OR486 is a small synthetic protein. The site addressed here ran along a highly charged helix, through the loop after it and into a strand.

Target sequence: MPSEEEEKRRAKQVAKEKILEQNPSSKVQVRRVQKQGNTIRVELEITENGKKTNITVEVEKQGNTFTVKRITETVGSLEHHHHHH

The binder was an antibody Fv with this starting sequence: VH: DVQLQESGPSLVKPSQTLSLTCSVTGDKQSRYAISWIRKFPGNRLEYMGFVKRNGSGHYNPSLKSRISITRDTSKNQYYLDLNSVTTEDTATYYCANVMFYYWGQGTLVTVSA VL: DIVLTQSPATLSVTPGNSVSLSCRASQSLKDSLHWYQQKSHESPRLLIKYTDFGMSGIPSRFSGSGSGTDFTLSINSVETEDFGMYFCQQRLDSPLTFGGGTKLEIK

Predicted starting complex, target first:
């Protein structure tokens, strides 16, 4: 079984890839990673064309598989929920 | 699995516009954003740019005034237009998803008088 | 632009021997360095992402290591099907850039 450090590393990779799939020119910084059970929350700061956006990606661990379950984007005072399959 | 295939002319004259098409087949058409990459003689690879889901193109600054990448979602096709070509644009042109997991076969475009 | 410098430019090896290919970056990439193989008349194939994560279906003789600015692709016991070009690529910052490549050829 992977260590918590390896689980967090894989969750960060999966989260970044999900963001970069549509915006490969974005700069993505991981700000925080929190594990709670089989859910790993990855907080990202995304910079594109000088603009910064905060995204939280929830990654679910199922065995050695890590999948994105939810993406929450904060833009100004609005928050958007994005379900991903 | 997604499959990509480039099509277009193999020979283009200097000063003309190079126009290529990437046809995407497979699972889900809007799941992947598509980028263009070229390989010059001598094996140098250059990332050219991509088009977002909203149709906005994003380009390598080295090409910014000459390049356009667009899409037609109804046909699941993506287009590369490179204006004012010179012999230095001779390369093999590839389309790929933006994470570079899936690549087309590539098409050699020669720019010659 | 982030410059990736690969060395050696050409590496001649007898099948069965092991090799290491170097990629050096002009600035820290953290772990955002990826390796591609391109055989003659084929498209590039992603071998290893994020420094050391081998893609599904890639033989275990391929491994990646490194961090920051210095990265290595290792091939244990090279097989004849491994000959071709190898490129490193960074995704830390735009524009995405590739190294100049290492040609792996039979000795």
């Amino acid at each position: 079984m992977p260590s918590e450090e390896e689980e967090k590393r894989r969750a960060k990779q999966v989260a970044k890839e999900k963001i970069l799939e549509q915006n490969p020119s974005s700069k993505v910084q991981v700000r925080r990673v929190q594990k709670q059970g089989n859910t790993i929350r990855v907080e990202l700061e995304i910079t594109e064309n000088g603009k910064k956006t905060n995204i939280t990606v929830e990654v679910e661990k199922q065995g050695n598989t890590f999948t994105v379950k939810r993406i929450t984007e904060t833009v100004g005072s609005l928050e958007h929920h994005h379900h991903h399959h | 699995d997604v499959q990509l295939q480039e099509s277009g002319p193999s020979l283009v004259k200097p000063s003309q516009t190079l126009s290529l098409t990437c046809s995407v087949t497979g699972d889900k058409q809007s799941r992947y954003a598509i980028s263009w990459i070229r390989k010059f003689p001598g094996n140098r690879l250059e990332y050219m740019g991509f088009v977002k889901r909203n149709g906005s193109g994003h380009y390598n600054p080295s090409l910014k005034s000459r390049i356009s990448i667009t899409r037609d979602t109804s046909k699941n096709q993506y287009y590369l237009d490179l204006n004012s070509v010179t012999t230095e644009d001779t390369a093999t042109y590839y389309c790929a998803n933006v994470m570079f997991y899936y690549w087309g076969q590539g098409t050699l475009v020669t720019v010659s008088a | 632009d982030i410059v990736l410098t690969q060395s050696p430019a050409t590496l001649s090896v007898t099948p069965g021997n092991s090799v290491s290919l170097s990629c050096r970056a002009s600035q820290s990439l953290k772990d955002s360095l990826h390796w591609y193989q391109q055989k003659s008349h084929e498209s590039p194939r992603l071998l290893i992402k994020y420094t050391d994560f081998g893609m599904s279906g890639i033989p275990s003789r391929f491994s990646g290591s490194g961090s920051g600015t210095d990265f290595t692709l290792s091939i244990n016991s090279v097989e004849t099907e491994d000959f071709g070009m190898y490129f490193c690529q960074q995704r830390l910052d735009s524009p995405l850039t590739f190294g100049g490549g290492t040609k792996l050829e039979i000795k």

Heavy- and light-chain residues carry the prefixes H: and L:, target residues have no prefix, and numbering is sequential along each chain. All structures and outcomes here were computed by a predictive model, not measured, and real binding may differ. In each step, a script made substitutions in the template, the best design up to that point.

Step 1 combined L:F53A and L:L96M. L:F53, in CDR-L2, had rested against R10, while L:L96, in CDR-L3, had only grazed P24. The variant underperformed the starting design in silico. The methionine packed against P24 and CDR-L3 gained contacts with K27, but the alanine merely brushed Q13. Losing the ring against R10 may have outweighed the gains, although the two substitutions were not separated.

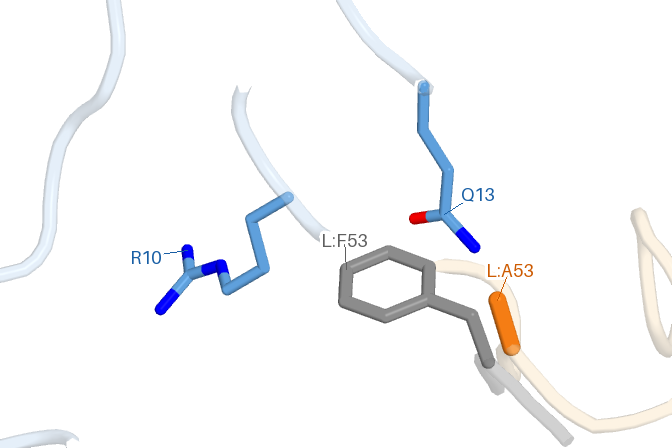
L:F53A beside R10 and Q13, with the old side chain in gray, the new one in orange and target residues in blue. Only one of the repeated predictions is pictured each time, with dashes for its possible hydrogen bonds; the description keeps to bonds found in a majority of the models.

Step 2 paired H:H58F with H:V98F. H:H58 had lain at the fringe of S25, E48 and N49, and H:V98, in CDR-H3, had sat against E21 and P24. The pair was computed to be unfavorable. H:F58 made no lasting contact, whereas H:F98 kept both partners and added a backbone hydrogen bond with E21. Nearby contacts were both gained and lost, leaving no clear explanation.

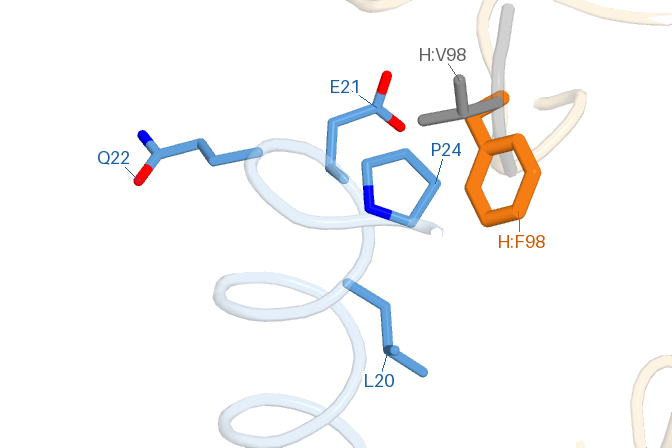
H:V98F with L20, E21, Q22 and P24.

Step 3 introduced L:D31L and L:D52Y. L:D31, in CDR-L1, had formed salt bridges with R9 and K16, and L:D52, in CDR-L2, with R9. Predicted affinity fell sharply, and the Fv could no longer be placed reliably on the target. Neither replacement can balance a positive charge, so this basic part of the helix probably needed at least one of the carboxylates.

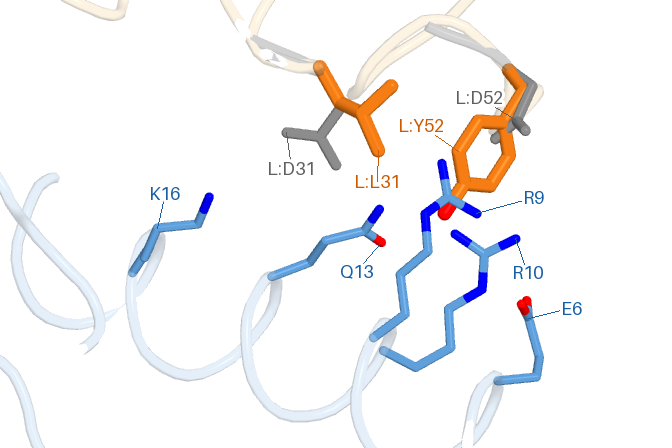
L:D31L and L:D52Y laid onto the earlier design's pose, with E6, R9, R10, Q13 and K16.

Step 4 tried H:S56N in CDR-H2, where the serine had no persistent contact with the target. The variant ranked about the same and was not kept. The asparagine found no partner either, as might be expected of a mild polar exchange outside the interface.

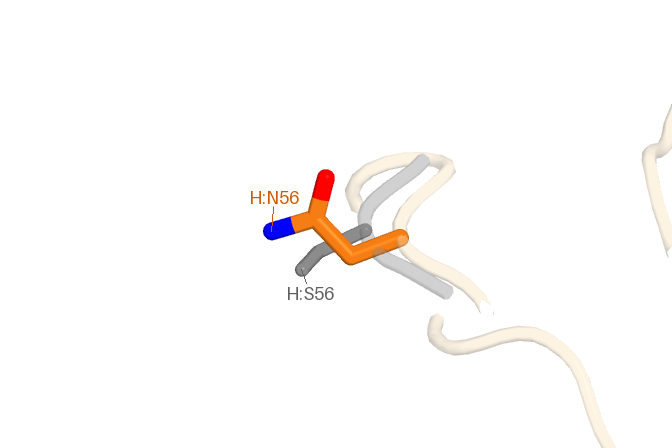
H:S56N, with no target residue near enough to be drawn.

Step 5 brought together H:Y32K and L:S94L. H:Y32, in CDR-H1, had brushed Q22, and L:S94, in CDR-L3, had leaned on S25. The pair was predicted to improve binding, and this design became the template. H:K32 made no steady contact, and L:L94 stayed on S25. H:K52 exchanged its E48 salt bridge for packing on P24, and H:R53 left Q22. Leucine may have covered the target loop more fully, but neither substitution could be credited alone.

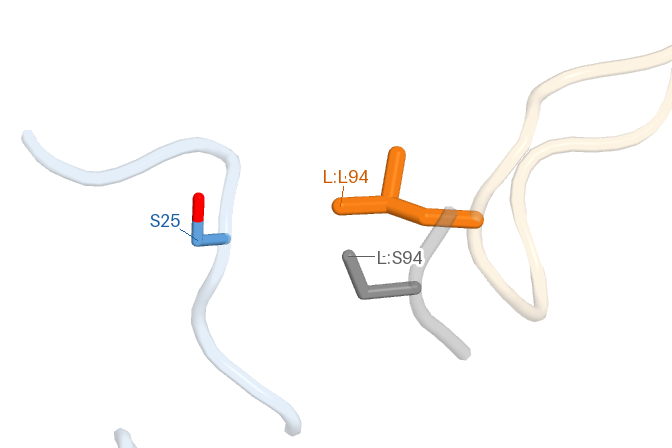
L:S94L next to S25.

Step 6 combined H:S56N with H:M99W. The serine still had no partner, whereas H:M99, in CDR-H3, had nestled among E17, L20 and E21. The variant ranked far worse, and no dependable model of the complex emerged. Because H:S56N alone had been neutral, tryptophan was the likely cause. Its broad, rigid ring may not have fitted where a flexible methionine could.

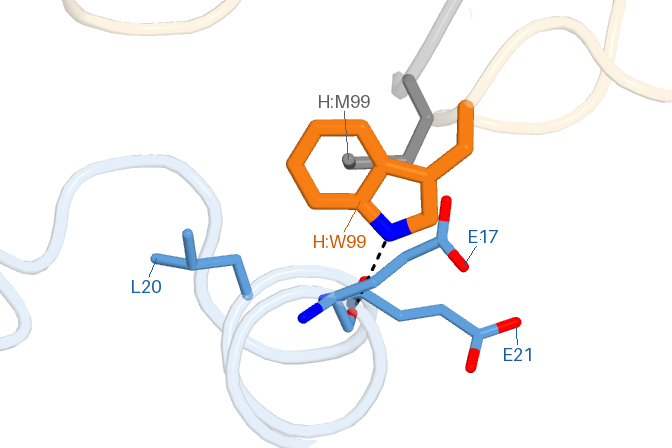
H:M99W with E17, L20 and E21.

Step 7 joined H:S56N to L:L96Y, at positions where neither old residue held a steady contact in this template. The design outperformed the template in silico, and both substitutions were carried forward. H:N56 remained free, and L:Y96 lightly touched P24. H:A33 gained a backbone-to-backbone hydrogen bond with E21, H:R31 packed against Q22 and H:K52 moved from P24 to N23, although L:D31 lost its bridge to K16. Given step 4, the tyrosine was the likelier contributor, perhaps by adjusting how the Fv sat on the loop.

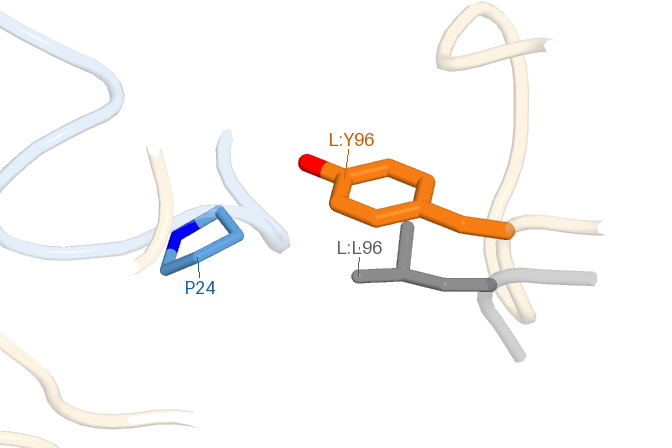
L:L96Y near P24.

Step 8 tested H:V98F alone, replacing the valine that lay against E21 and P24. It was predicted to impair binding severely, and the binding geometry became uncertain. Together with step 2, this suggested that a large ring was hard to accommodate where the target helix met the loop.

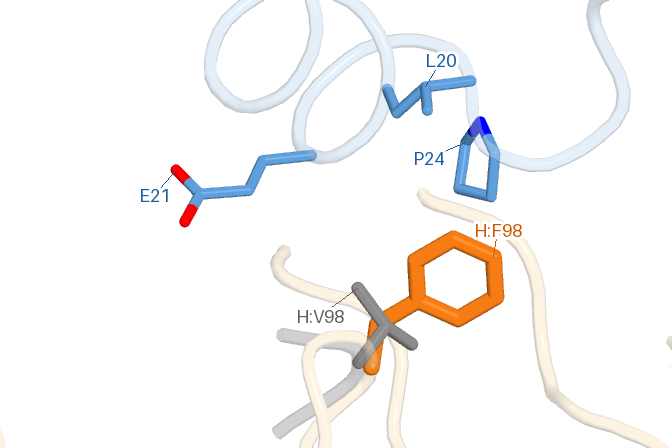
H:V98F with L20, E21 and P24.

Step 9 made the reversion H:K32Y along with L:D52S. H:K32 had grazed E21, while L:D52 had bridged both R9 and R10, close to the like-charged E6. The result was computed to be strongly unfavorable. The tyrosine also just grazed E21, and the serine offered only a hydrogen bond to R9. Lost charge pairing was a plausible cause, though the reversion may have contributed.

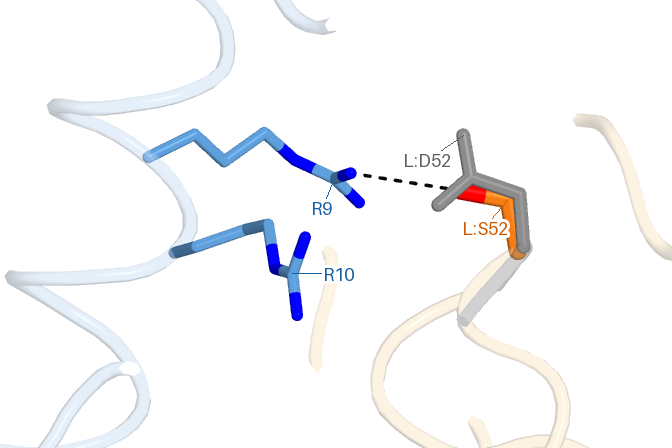
L:D52S beside R9 and R10.

Step 10 applied H:F50W and L:Y50A. H:F50, in CDR-H2, had packed against P24. L:Y50, in CDR-L2, had lain across Q13 and E17, with a hydrogen bond to E17 and a backbone hydrogen bond with R9. Predicted affinity dropped steeply. The tryptophan reached both N23 and P24, but the alanine retained only Q13, and H:A33 lost its bond with E21. Removing the tyrosine's broad contact with the helix probably mattered, though the added bulk of tryptophan could not be excluded.

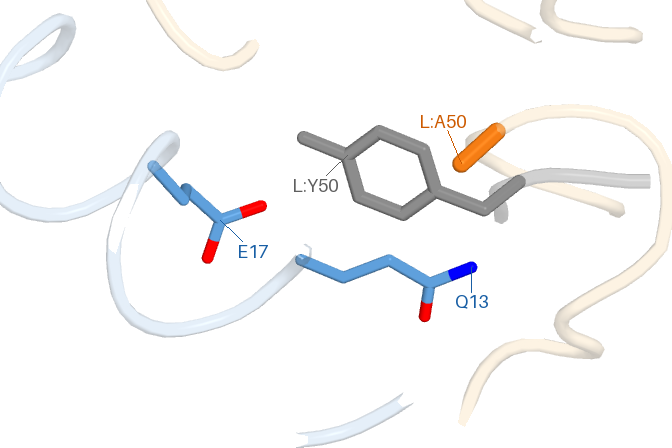
L:Y50A with Q13 and E17.

Step 11 made H:Q29I in CDR-H1, where the glutamine had no regular partner on the target. Predicted affinity was essentially unchanged, and the template stayed. The isoleucine likewise made no stable contact. H:R31 stopped packing against Q22, which suggested that this contact counted for little.

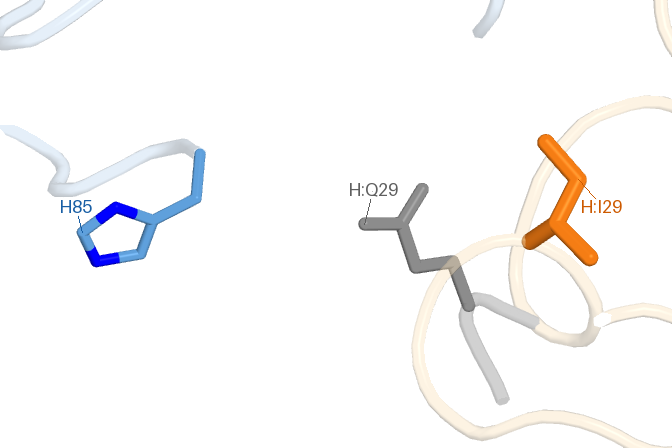
H:Q29I with the target's H85.

Step 12 coupled L:D52W with L:Y96F. The aspartate had been paired with R9 and R10, and the tyrosine had just reached P24. The variant underperformed by a wide margin in silico. L:F96 kept the light touch on P24, while L:W52 lay against R9 with no salt bridge, and hydrogen bonds from H:A33 to E21 and L:D31 to Q13 disappeared. Aromatic packing apparently could not replace charge pairing, although the missing tyrosine hydroxyl may also have mattered.

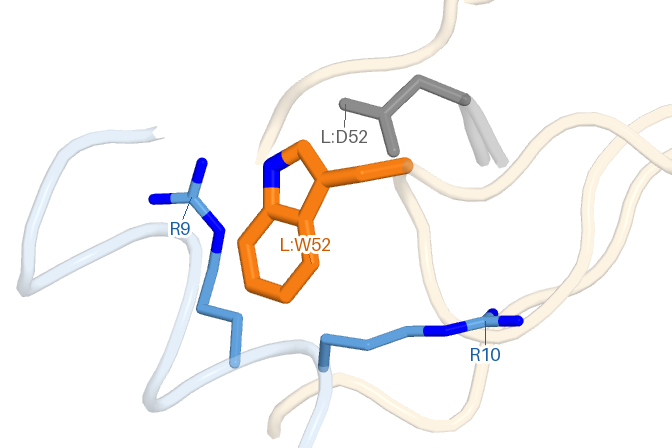
L:D52W beside R9 and R10.

Step 13 tried H:F50M by itself, exchanging the ring that rested on P24 for a flexible chain. It ranked worse. The methionine touched P24 and S25, but the Fv shifted, gaining salt bridges to E48 and K27 while giving up contacts with E21, Q22 and N23. Aromatic rings pack well against proline, and phenylalanine may have held the loop in a better position.

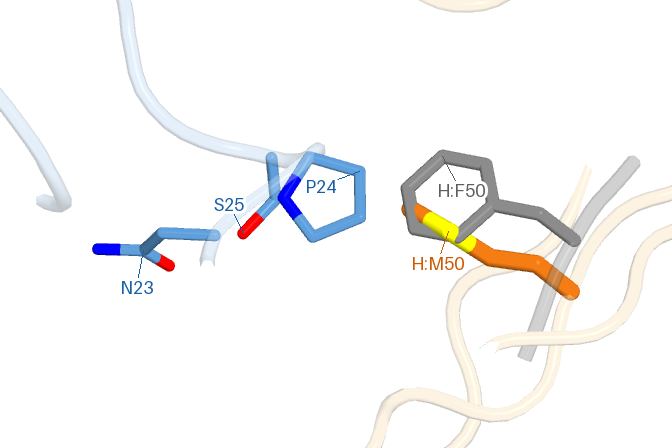
H:F50M with N23, P24 and S25.

Step 14 combined H:K52I and L:D52Y. The lysine, in CDR-H2, had lain against N23, and the aspartate had bridged R9 and R10. Together they were predicted to impair binding greatly. The isoleucine kept N23, but the tyrosine only packed against R9, and hydrogen bonds to E17 and E21 were lost elsewhere. Every variant lacking L:D52 had ranked far worse, which pointed to its charge, although it was never replaced alone.

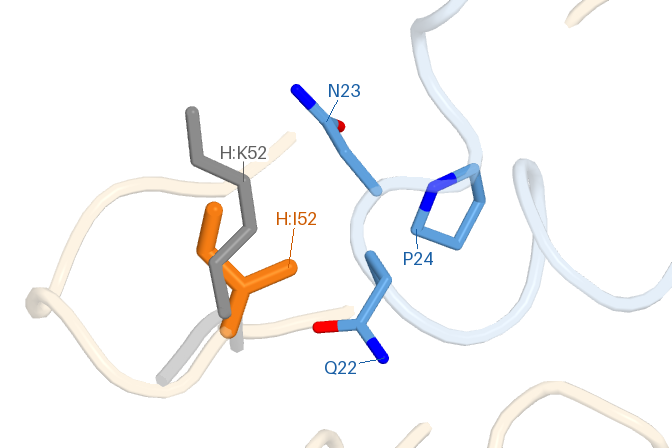
H:K52I with Q22, N23 and P24.

Step 15 reversed a charge in CDR-L1 with L:K30D, where the lysine had made no lasting target contact. Predicted affinity rose, and the design became the template. In a shifted pose, L:D30 and its neighbor L:D31 each formed salt bridges with K12 and K16. The heavy chain lost some contacts with E21, Q22 and N23, as H:K52 returned to P24. The likely reason was that an acid complemented a lysine patch that the old side chain would have tended to repel.

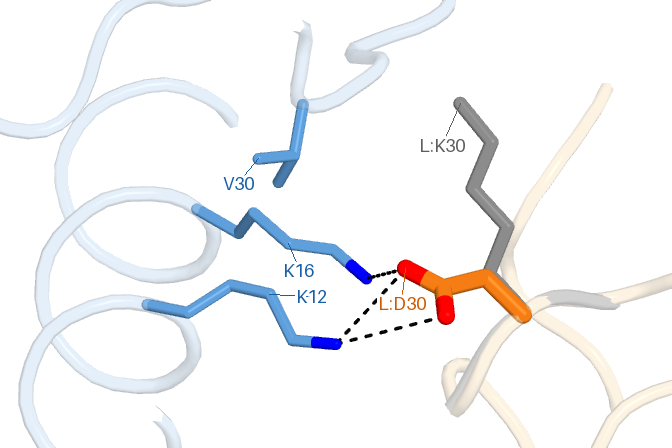
L:K30D with K12, K16 and V30, the old binder laid onto the new pose.

Step 16 paired H:F50V with L:S32N. The phenylalanine had covered P24 and S25, and the serine, in CDR-L1, had hydrogen-bonded to K16. The pair was computed to be unfavorable and was dropped. The valine kept only P24, the asparagine had no steady partner, and L:D30 lost its salt bridges. Reduced packing on the loop, disturbance of CDR-L1, or both could have been responsible.

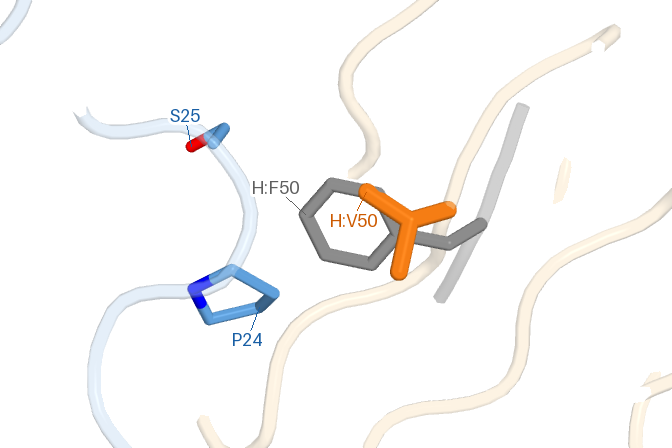
H:F50V with P24 and S25.

The best design overall came from step 15. It carried H:Y32K, H:S56N, L:K30D, L:S94L and L:L96Y, ranked far better than the start, and had a confidently predicted interface.

Final sequence: VH: DVQLQESGPSLVKPSQTLSLTCSVTGDKQSRKAISWIRKFPGNRLEYMGFVKRNGNGHYNPSLKSRISITRDTSKNQYYLDLNSVTTEDTATYYCANVMFYYWGQGTLVTVSA VL: DIVLTQSPATLSVTPGNSVSLSCRASQSLDDSLHWYQQKSHESPRLLIKYTDFGMSGIPSRFSGSGSGTDFTLSINSVETEDFGMYFCQQRLDLPYTFGGGTKLEIK

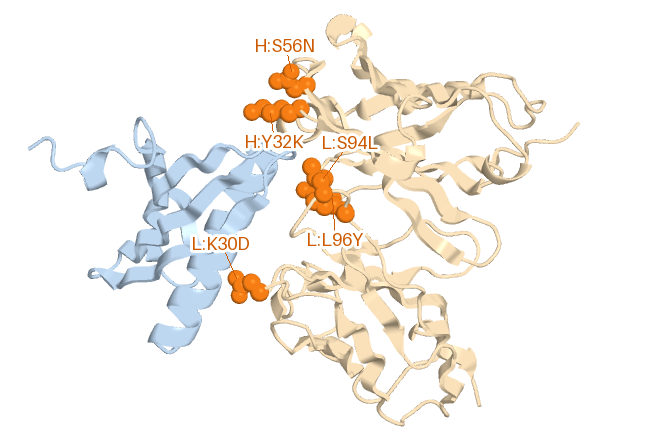
The whole final complex, with the target in pale blue, the binder in pale orange and the side chains that differ from the start as orange spheres.

Against this target, the predictions favored acidic side chains facing the basic part of the helix: L:D52 at R9 and R10, and L:D30 and L:D31 at K12 and K16, with the small, polar L:S32 alongside. In the best model, the aromatic L:F53 and L:Y50 lay along the helix, while the acidic E17 took a salt bridge from the framework residue L:K49 and a hydrogen bond from H:Y101.

Toward the loop, the predictions favored nonpolar packing of a matched size: flexible H:M99 among E17, L20 and E21, compact H:V98 beside P24, and the ring of H:F50 on P24 and S25. L:L94 on S25 and L:Y96, finally hydrogen-bonded to the P24 backbone, completed this patch, though each arrived with another substitution. The computed results argued against neutral replacements for the light-chain aspartates, large aromatics in place of H:V98 or H:M99, and removal of the ring of H:F50 or, on evidence from paired substitutions only, those of L:Y50 and L:F53.